The target is a chemoreceptor zinc-binding domain-containing protein from an unclassified Achromatium, possibly one domain of it: MAVKHAFNASVAKLQHEMWKNKIITFLNGGPVPTEVSHRECQLGKWLYEEGGKEEYGSLPEMRHLEKEHTKFHDVIKQAIAMQQAGNEKEAWNLYESLKPLSKELLAIIDTLSNKLKQNKAS

Our starting point was this 69-residue minibinder: MSKTKRRRMRRDKALEEANEELLNLFLEVRRELPRSPDGSQRMRLKQTIIEAIENLLQRRIQKAKKRKQ

Predicted complex (target, then binder):
Amino acid sequence: MAVKHAFNASVAKLQHEMWKNKIITFLNGGPVPTEVSHRECQLGKWLYEEGGKEEYGSLPEMRHLEKEHTKFHDVIKQAIAMQQAGNEKEAWNLYESLKPLSKELLAIIDTLSNKLKQNKAS
Amino acid sequence: MSKTKRRRMRRDKALEEANEELLNLFLEVRRELPRSPDGSQRMRLKQTIIEAIENLLQRRIQKAKKRKQ
Repeated sequence: MAVKHAFNASVAKLQHEMWKNKIITFLNGGPVPTEVSHRECQLGKWLYEEGGKEEYGSLPEMRHLEKEHTKFHDVIKQAIAMQQAGNEKEAWNLYESLKPLSKELLAIIDTLSNKLKQNKAS
Repeated sequence: MSKTKRRRMRRDKALEEANEELLNLFLEVRRELPRSPDGSQRMRLKQTIIEAIENLLQRRIQKAKKRKQ
């Protein structure tokens, strides 16, 4: 089956920048984030439930996206767990490590988007 | 300056930086909304924009609570 809808780079980038905001809000006393798995966000659903990986999984850019996306969400999970365990210092260190991961993830989202546009045009 | 005060200042700066980064990206994405090629992608953009606004408002509510206490 072809993908359910086209890859939306702007949605993916904004949502992952919002994850950084959700974590820092939580670390400052805000609500505990839910649905934090890389498979539960909209990009994850597009990849694993809506045909993205089935259609484009052989592309090196897609493998790079999957790696960085999974790593980003794993650090999110670890930061939440550390804060809930009372290790506030480590939770904040993990939050700081999200900054370079976010930049890499946003860059690979753009790279993949351009690749997918080239494939459609050719 | 105490460790507690220095930690508070670093956290406040990190919150401001995170909010600014999200706002900048939100403004970029907002410019794309009228140029979306189909209605379902535009609706997904609108939903994401609403979530971003809620994210930004959540920080203002948190800041207001801290000023009261």

Every structure and binding effect we will discuss was predicted by computation, and none was measured in a laboratory.

Let's begin with the site. Two binder helices lay across a hydrophobic strip formed by target Val11, Leu14 and Met18. The first helix covered it with Leu22, Leu25 and Val29, and the second with Leu45, Thr48, Ala52 and their neighbors. At one end, binder Gln41 and Arg44 met a target loop. At the other, binder Arg11 and Glu17 formed salt bridges with target Glu88 and Lys99, respectively.

A script chose the replacements, applying them to the best design so far, which I'll call the template.

## Design 1: Glu17Asp/Gln41Phe

The binder with Glu17Asp/Gln41Phe was predicted to underperform the template by a wide margin. Binder Glu17 had paired with target Lys99, while Gln41 had hydrogen-bonded to target Asn8 and the Ala6 backbone. The variant had no reliable placement. Aspartate has less reach and a phenyl ring cannot make those hydrogen bonds, so either replacement could have been responsible.

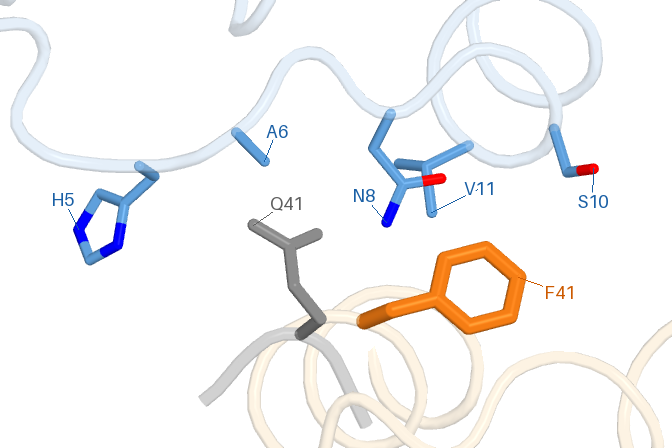
Gln41Phe, with the old side chain in gray, the new one in orange, and target residues including His5, Ala6 and Asn8 in blue. In every panel, a dashed line is a polar contact in that particular model; the description keeps to bonds found in a majority of the models.

## Design 2: Ala18Pro

Ala18Pro likely made a much looser binder, according to the prediction. The backbone of binder Ala18 had hydrogen-bonded to target Asn21, and with proline no convincing complex emerged. Proline lacks the amide hydrogen a helix relies on, so it probably distorted the first helix.

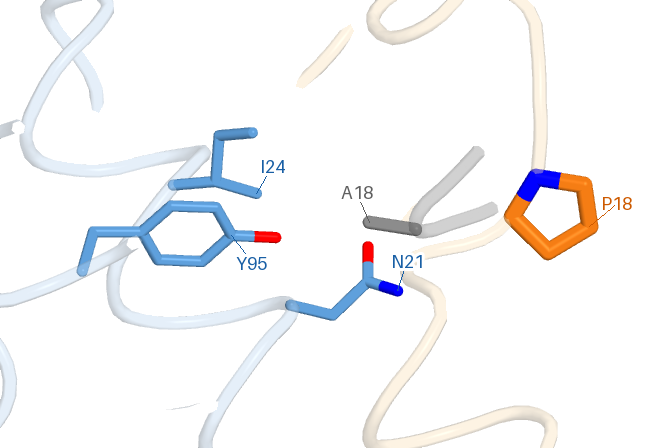
Ala18Pro laid onto the template's pose, near target Asn21, Ile24 and Tyr95.

## Design 3: Glu32Pro/Arg44Lys

Modeling Glu32Pro/Arg44Lys suggested far poorer binding. Binder Glu32 had hydrogen-bonded to target Ser10, and Arg44 had rested against target His5. The variant's position was uncertain. Another helical proline was the natural suspect, but the pair did not isolate it.

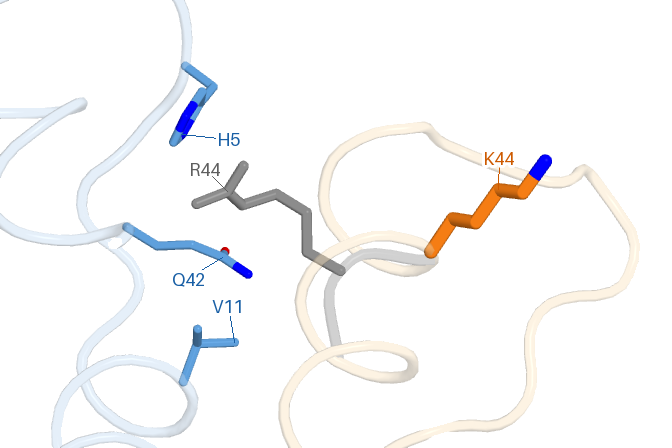
Arg44Lys laid onto the template's pose, near target His5, Val11 and Gln42.

## Design 4: Ala14Arg/Arg44Ile

What was modeled here was Ala14Arg/Arg44Ile, and it appeared to leave binding about the same. Binder Ala14 had only grazed the target, whereas arginine lay against target Trp92 and formed a salt bridge with Glu96. At binder position 44, isoleucine traded target His5 for Val11. Gains and losses may have canceled, and the template stayed.

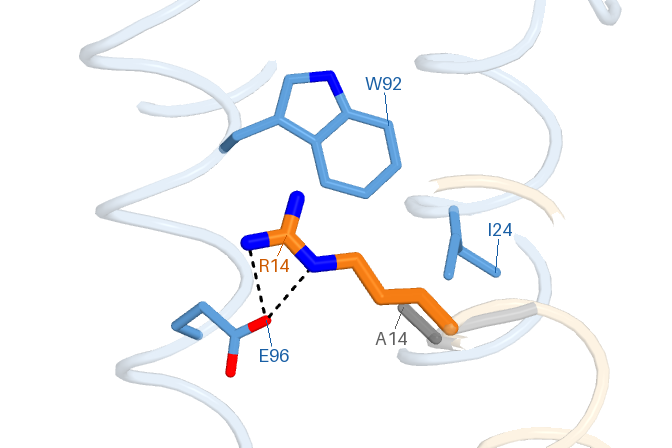
Ala14Arg beside target Ile24, Trp92 and Glu96.

## Design 5: Leu15Lys

The Leu15Lys variant was a weaker predicted binder than the template. Binder Leu15 had leaned on target Ile24 and Asn28, and the lysine version could not be placed with confidence. A long, charged side chain may have suited that uncharged patch poorly.

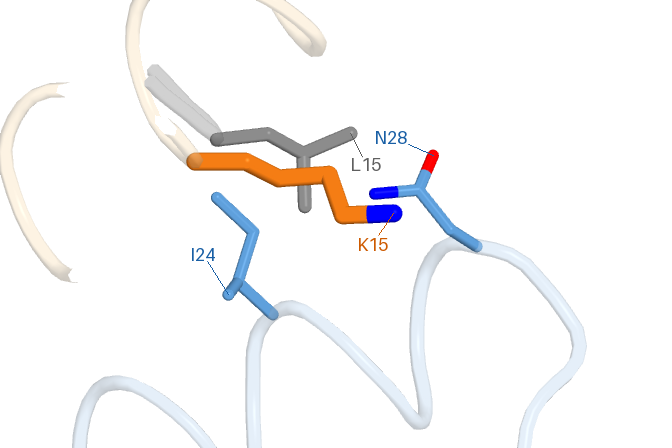
Leu15Lys beside target Ile24 and Asn28.

## Design 6: Gln41Ser/Glu51Tyr

Carrying Gln41Ser/Glu51Tyr, the binder was expected to bind much less readily. Binder Gln41 had hydrogen-bonded to the target loop, and Glu51 had lain against target Met18. No dependable arrangement was found afterward. Serine may have been too short, or tyrosine too bulky.

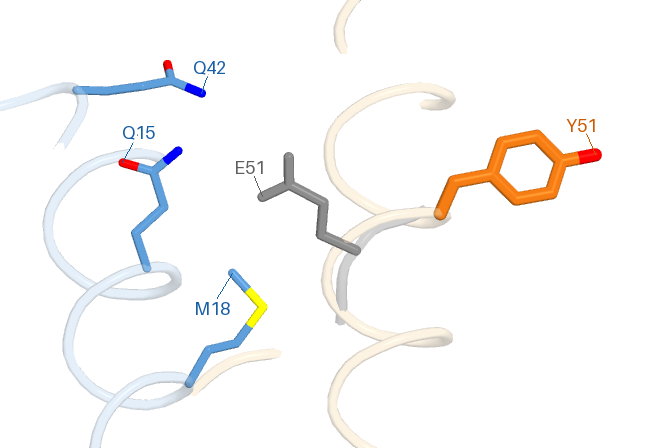
Glu51Tyr laid onto the template's pose, near target Gln15, Met18 and Gln42.

## Design 7: Leu22Gly

The binder with Leu22Gly underperformed the template in the prediction. Binder Leu22 had nestled among target Glu17, Met18 and Asn21, and without it the binding position was unclear. Glycine removes the side chain and favors helices poorly, and both effects plausibly mattered.

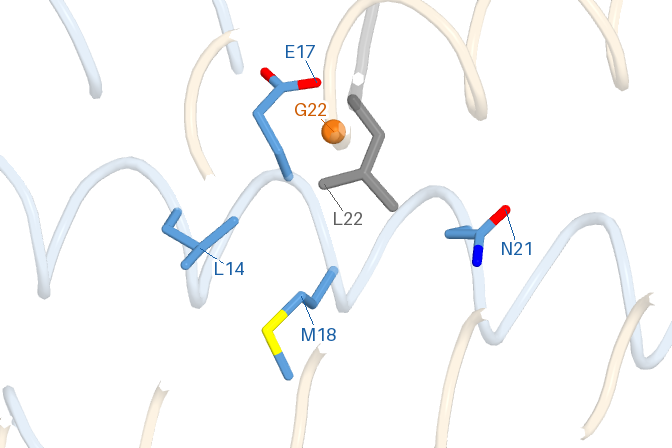
Leu22Gly beside target Leu14, Glu17, Met18 and Asn21.

## Design 8: Glu51Gln/Arg59Ser

Glu51Gln/Arg59Ser likely made a tighter binder, as computed, and this design became the template. Binder Gln51 kept the contact with target Met18, while Ser59, like the arginine before it, only brushed target Thr25.

Nearby, binder Gln62 gained contacts with target Thr25 and Gly29, including a hydrogen bond to the glycine backbone, although binder Leu15 lost target Asn28. Perhaps the smaller serine let the helix end settle closer, but we cannot credit either replacement alone.

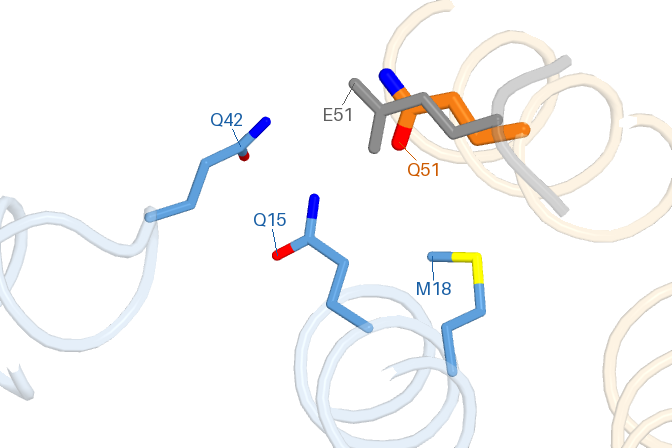
Glu51Gln beside target Gln15, Met18 and Gln42.

## Design 9: Leu22Gly

Modeling Leu22Gly on the new template suggested poorer binding. Where leucine had fitted against target Glu17, Met18 and Asn21, glycine scarcely reached the first two, and binder Gln51 also lost target Met18. Seeing this outcome on two templates argued that position 22 needed some bulk.

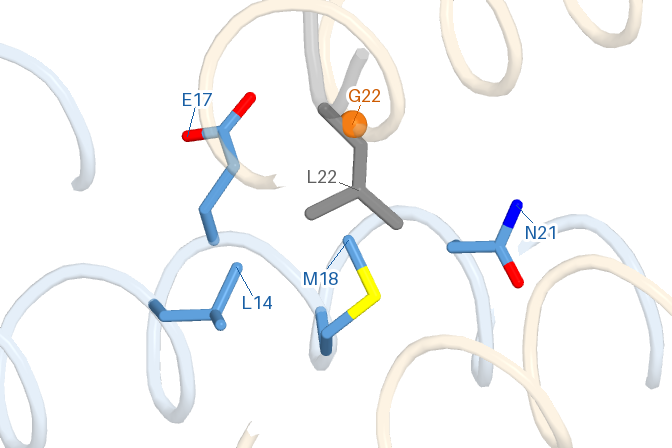
Leu22Gly with target Leu14, Glu17, Met18 and Asn21 around it.

## Design 10: Ala14Lys/Glu32Ile

Next to be modeled was Ala14Lys/Glu32Ile, which appeared to impair binding severely. Unlike the small alanine, binder Lys14 engaged target Trp92 and paired with Glu96. It also sat near the like-charged target Lys99, whose salt bridge with binder Glu17 disappeared.

Repulsion may have contributed, but arginine at position 14 had been tolerated in another pair, so charge alone was an incomplete explanation. Binder position 32 only skimmed target Ser10 before and after, leaving its role unclear.

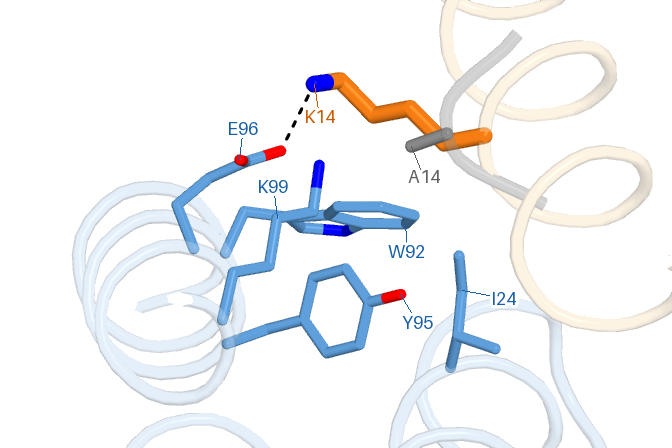
Ala14Lys beside target Trp92, Glu96 and Lys99.

## Design 11: Leu25Asp/Gln62His

The Leu25Asp/Gln62His variant was computed to be a far weaker binder than the template. Binder Leu25 had covered target Lys13, Leu14 and Glu17. Aspartate kept only Glu17, putting two negative charges together, which seemed the likelier problem. However, binder His62 also gave up glutamine's hydrogen bonds to the target backbone at Asn28 and Gly29, while lying along Gly29, Gly30 and Pro31.

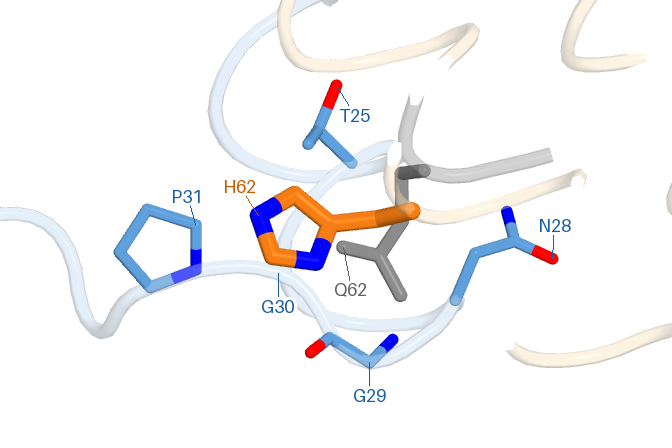
Gln62His beside target Thr25, Asn28, Gly29, Gly30 and Pro31.

## Design 12: Phe26Thr/Gln62Val

With Phe26Thr/Gln62Val, the binder was predicted to bind more readily, and both replacements entered the template. Binder position 26 barely reached target Leu14 in either form. Binder Val62 sat against target Thr25 and Asn28, without glutamine's hydrogen bonds. Elsewhere, binder Leu45 gained target Ser10, and binder Glu17 lost its bridge to target Lys99.

Those polar links were apparently dispensable here. Valine's compact fit may have helped, though the contacts did not reveal which replacement mattered.

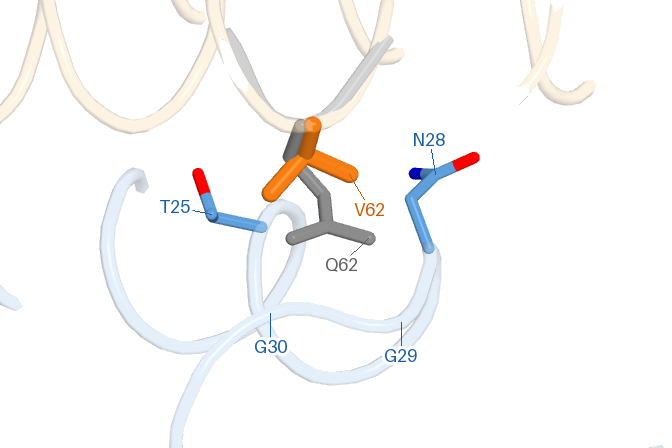
Gln62Val beside target Thr25, Asn28, Gly29 and Gly30.

## Design 13: Gln51Leu/Ala52Ser

The binder with Gln51Leu/Ala52Ser fell far short of the template in predicted binding. Binder position 51 lost target Met18 and found no stable substitute, while position 52 kept Met18 but lost target Leu14. The whole binder shifted, and its Gln41 and Arg44 lost their hydrogen bonds to the target loop. A hydroxyl facing the hydrophobic strip may have been costly, though leucine could share the blame.

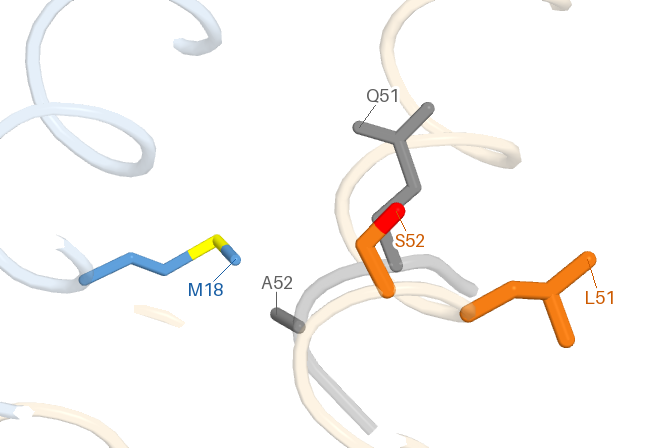
Gln51Leu/Ala52Ser near target Met18, with the old binder laid onto the new pose.

## Design 14: Thr48Ser/Asn55Ser

Thr48Ser/Asn55Ser likely left the modeled binder neither tighter nor looser, so the template stayed. Binder Thr48 had pressed against target Val11 and Leu14, which serine only grazed. Binder position 55 exchanged contacts with target Met18 and Lys22 for a hydrogen bond to Asn21, and binder Gln51 gained one to target Gln15. The new bonds may have offset the lost packing.

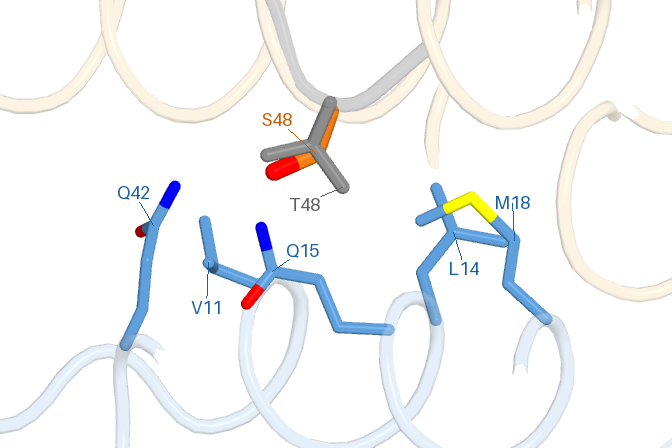
Thr48Ser beside target Val11, Leu14, Gln15 and Met18.

## Design 15: Glu21Lys/Leu22Ile

Modeling Glu21Lys/Leu22Ile suggested essentially unchanged binding, and neither replacement was kept. Binder Glu21 had paired with target Lys20 while sitting near the like-charged target Glu17. Lysine contacted that glutamate but now had Lys20 as a like-charged neighbor, so either charge seemed a compromise.

Binder Ile22 preserved leucine's contacts and added target Leu14, consistent with a need for hydrophobic bulk. Other changes may have balanced out: binder Gln41 lost its loop hydrogen bonds, for example, while binder Glu28 gained a salt bridge to target Lys13.

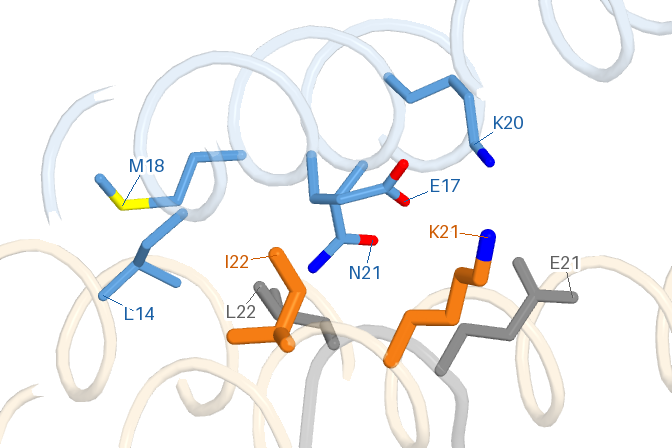
Glu21Lys/Leu22Ile beside target Leu14, Glu17, Met18, Lys20 and Asn21.

## Design 16: Arg44Thr

Here the modeled replacement was Arg44Thr, and it appeared to impair binding greatly. Binder Arg44 had both touched and hydrogen-bonded to target His5, whereas threonine made no lasting contact. The binder moved, and its Gln41 lost the hydrogen bonds to the loop. Since isoleucine had been tolerated here alongside Ala14Arg, the need may have been for enough side chain to engage target His5 or Val11.

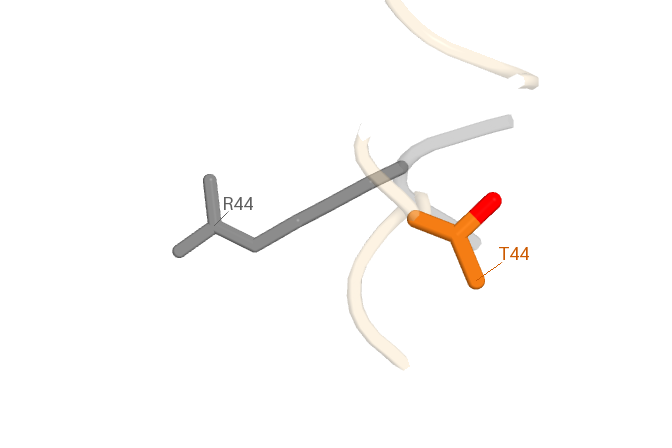
Arg44Thr, with the old binder laid onto the new pose and no target residue near enough to draw.

## Design 17: Arg11Val/Glu32Asn

The Arg11Val/Glu32Asn variant was a weaker predicted binder than the template. Binder Val11 retained arginine's contact with target Trp92 but lost the salt bridge to Glu88. Binder Asn32 lost glutamate's hydrogen bond to target Ser10. Each shorter side chain thus gave up a polar link, and either loss could have contributed.

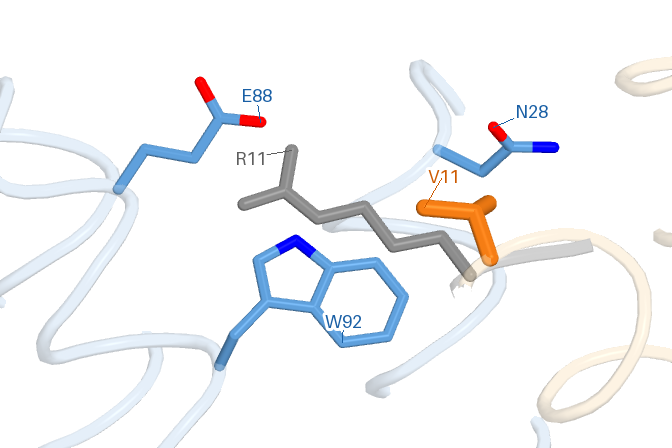
Arg11Val beside target Asn28, Glu88 and Trp92.

## Design 18: Leu15Ser

Given Leu15Ser, the binder was expected to bind more readily, and the replacement was kept. Leucine's contact with target Ile24 gave way to a hydrogen bond from serine to target Asn28. Binder Lys63 also reached Asn28, and binder Glu17 regained target Lys99, although binder Asn55 lost target Lys22. Since lysine had fared worse at position 15 on the starting template, the benefit plausibly came from being small as well as polar.

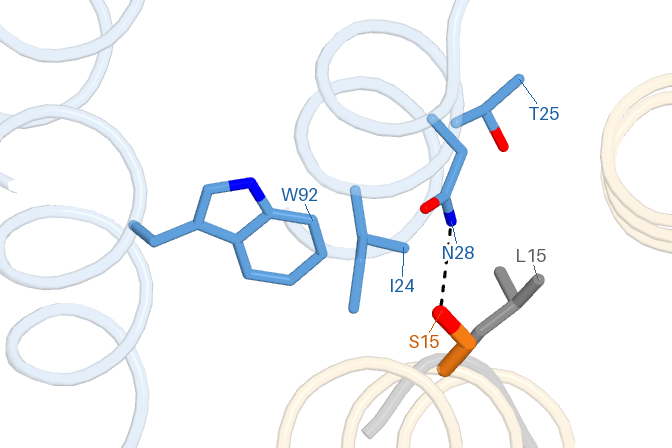
Leu15Ser beside target Ile24, Thr25, Asn28 and Trp92.

## The resulting binder

That last design was the best overall. It carried Leu15Ser/Phe26Thr/Glu51Gln/Arg59Ser/Gln62Val, had a confidently modeled interface, and was predicted to bind far better than the starting design.

Its sequence was: MSKTKRRRMRRDKASEEANEELLNLTLEVRRELPRSPDGSQRMRLKQTIIQAIENLLQSRIVKAKKRKQ

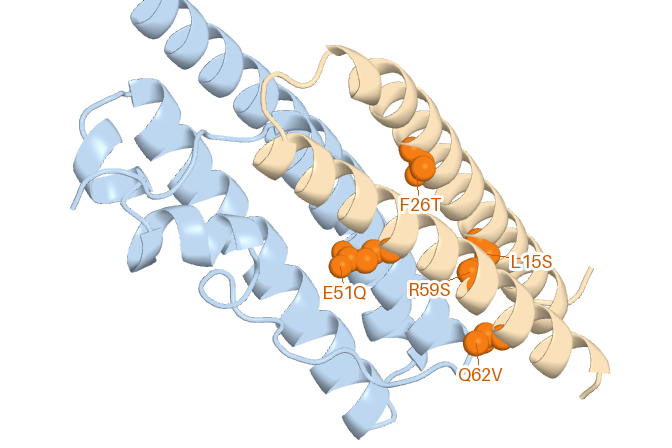
The whole final complex, with the target in pale blue, the binder in pale orange, and side chains that differ from the start as orange spheres.

## What this target wants

So what should we take away? The predictions favored nonpolar cover for target Val11, Leu14 and Met18. On the binder, that meant leucine or possibly isoleucine at 22, together with Leu25, Val29, Leu45, Thr48 and a small Ala52, bordered by Gln51 and Asn55.

Around that center, they favored keeping side chains that reached polar partners: binder Arg11 for target Glu88, Glu32 for target Ser10, and Gln41 and Arg44 for the target loop from His5 to Asn8. Of these, only position 44 was tested alone. Near target Thr25 and Asn28, they favored compact binder residues, most clearly the hydrogen-bonding Ser15. Binder Ser59 and Val62 also fitted there, though each arrived as part of a pair.

The predictions argued against proline in the first helix and, at specific binder positions, against glycine at 22, lysine at 15 and threonine at 44. With less certainty, because the replacements came in pairs, they also disfavored aspartate at 25 beside target Glu17, and serine at 52 facing the hydrophobic strip.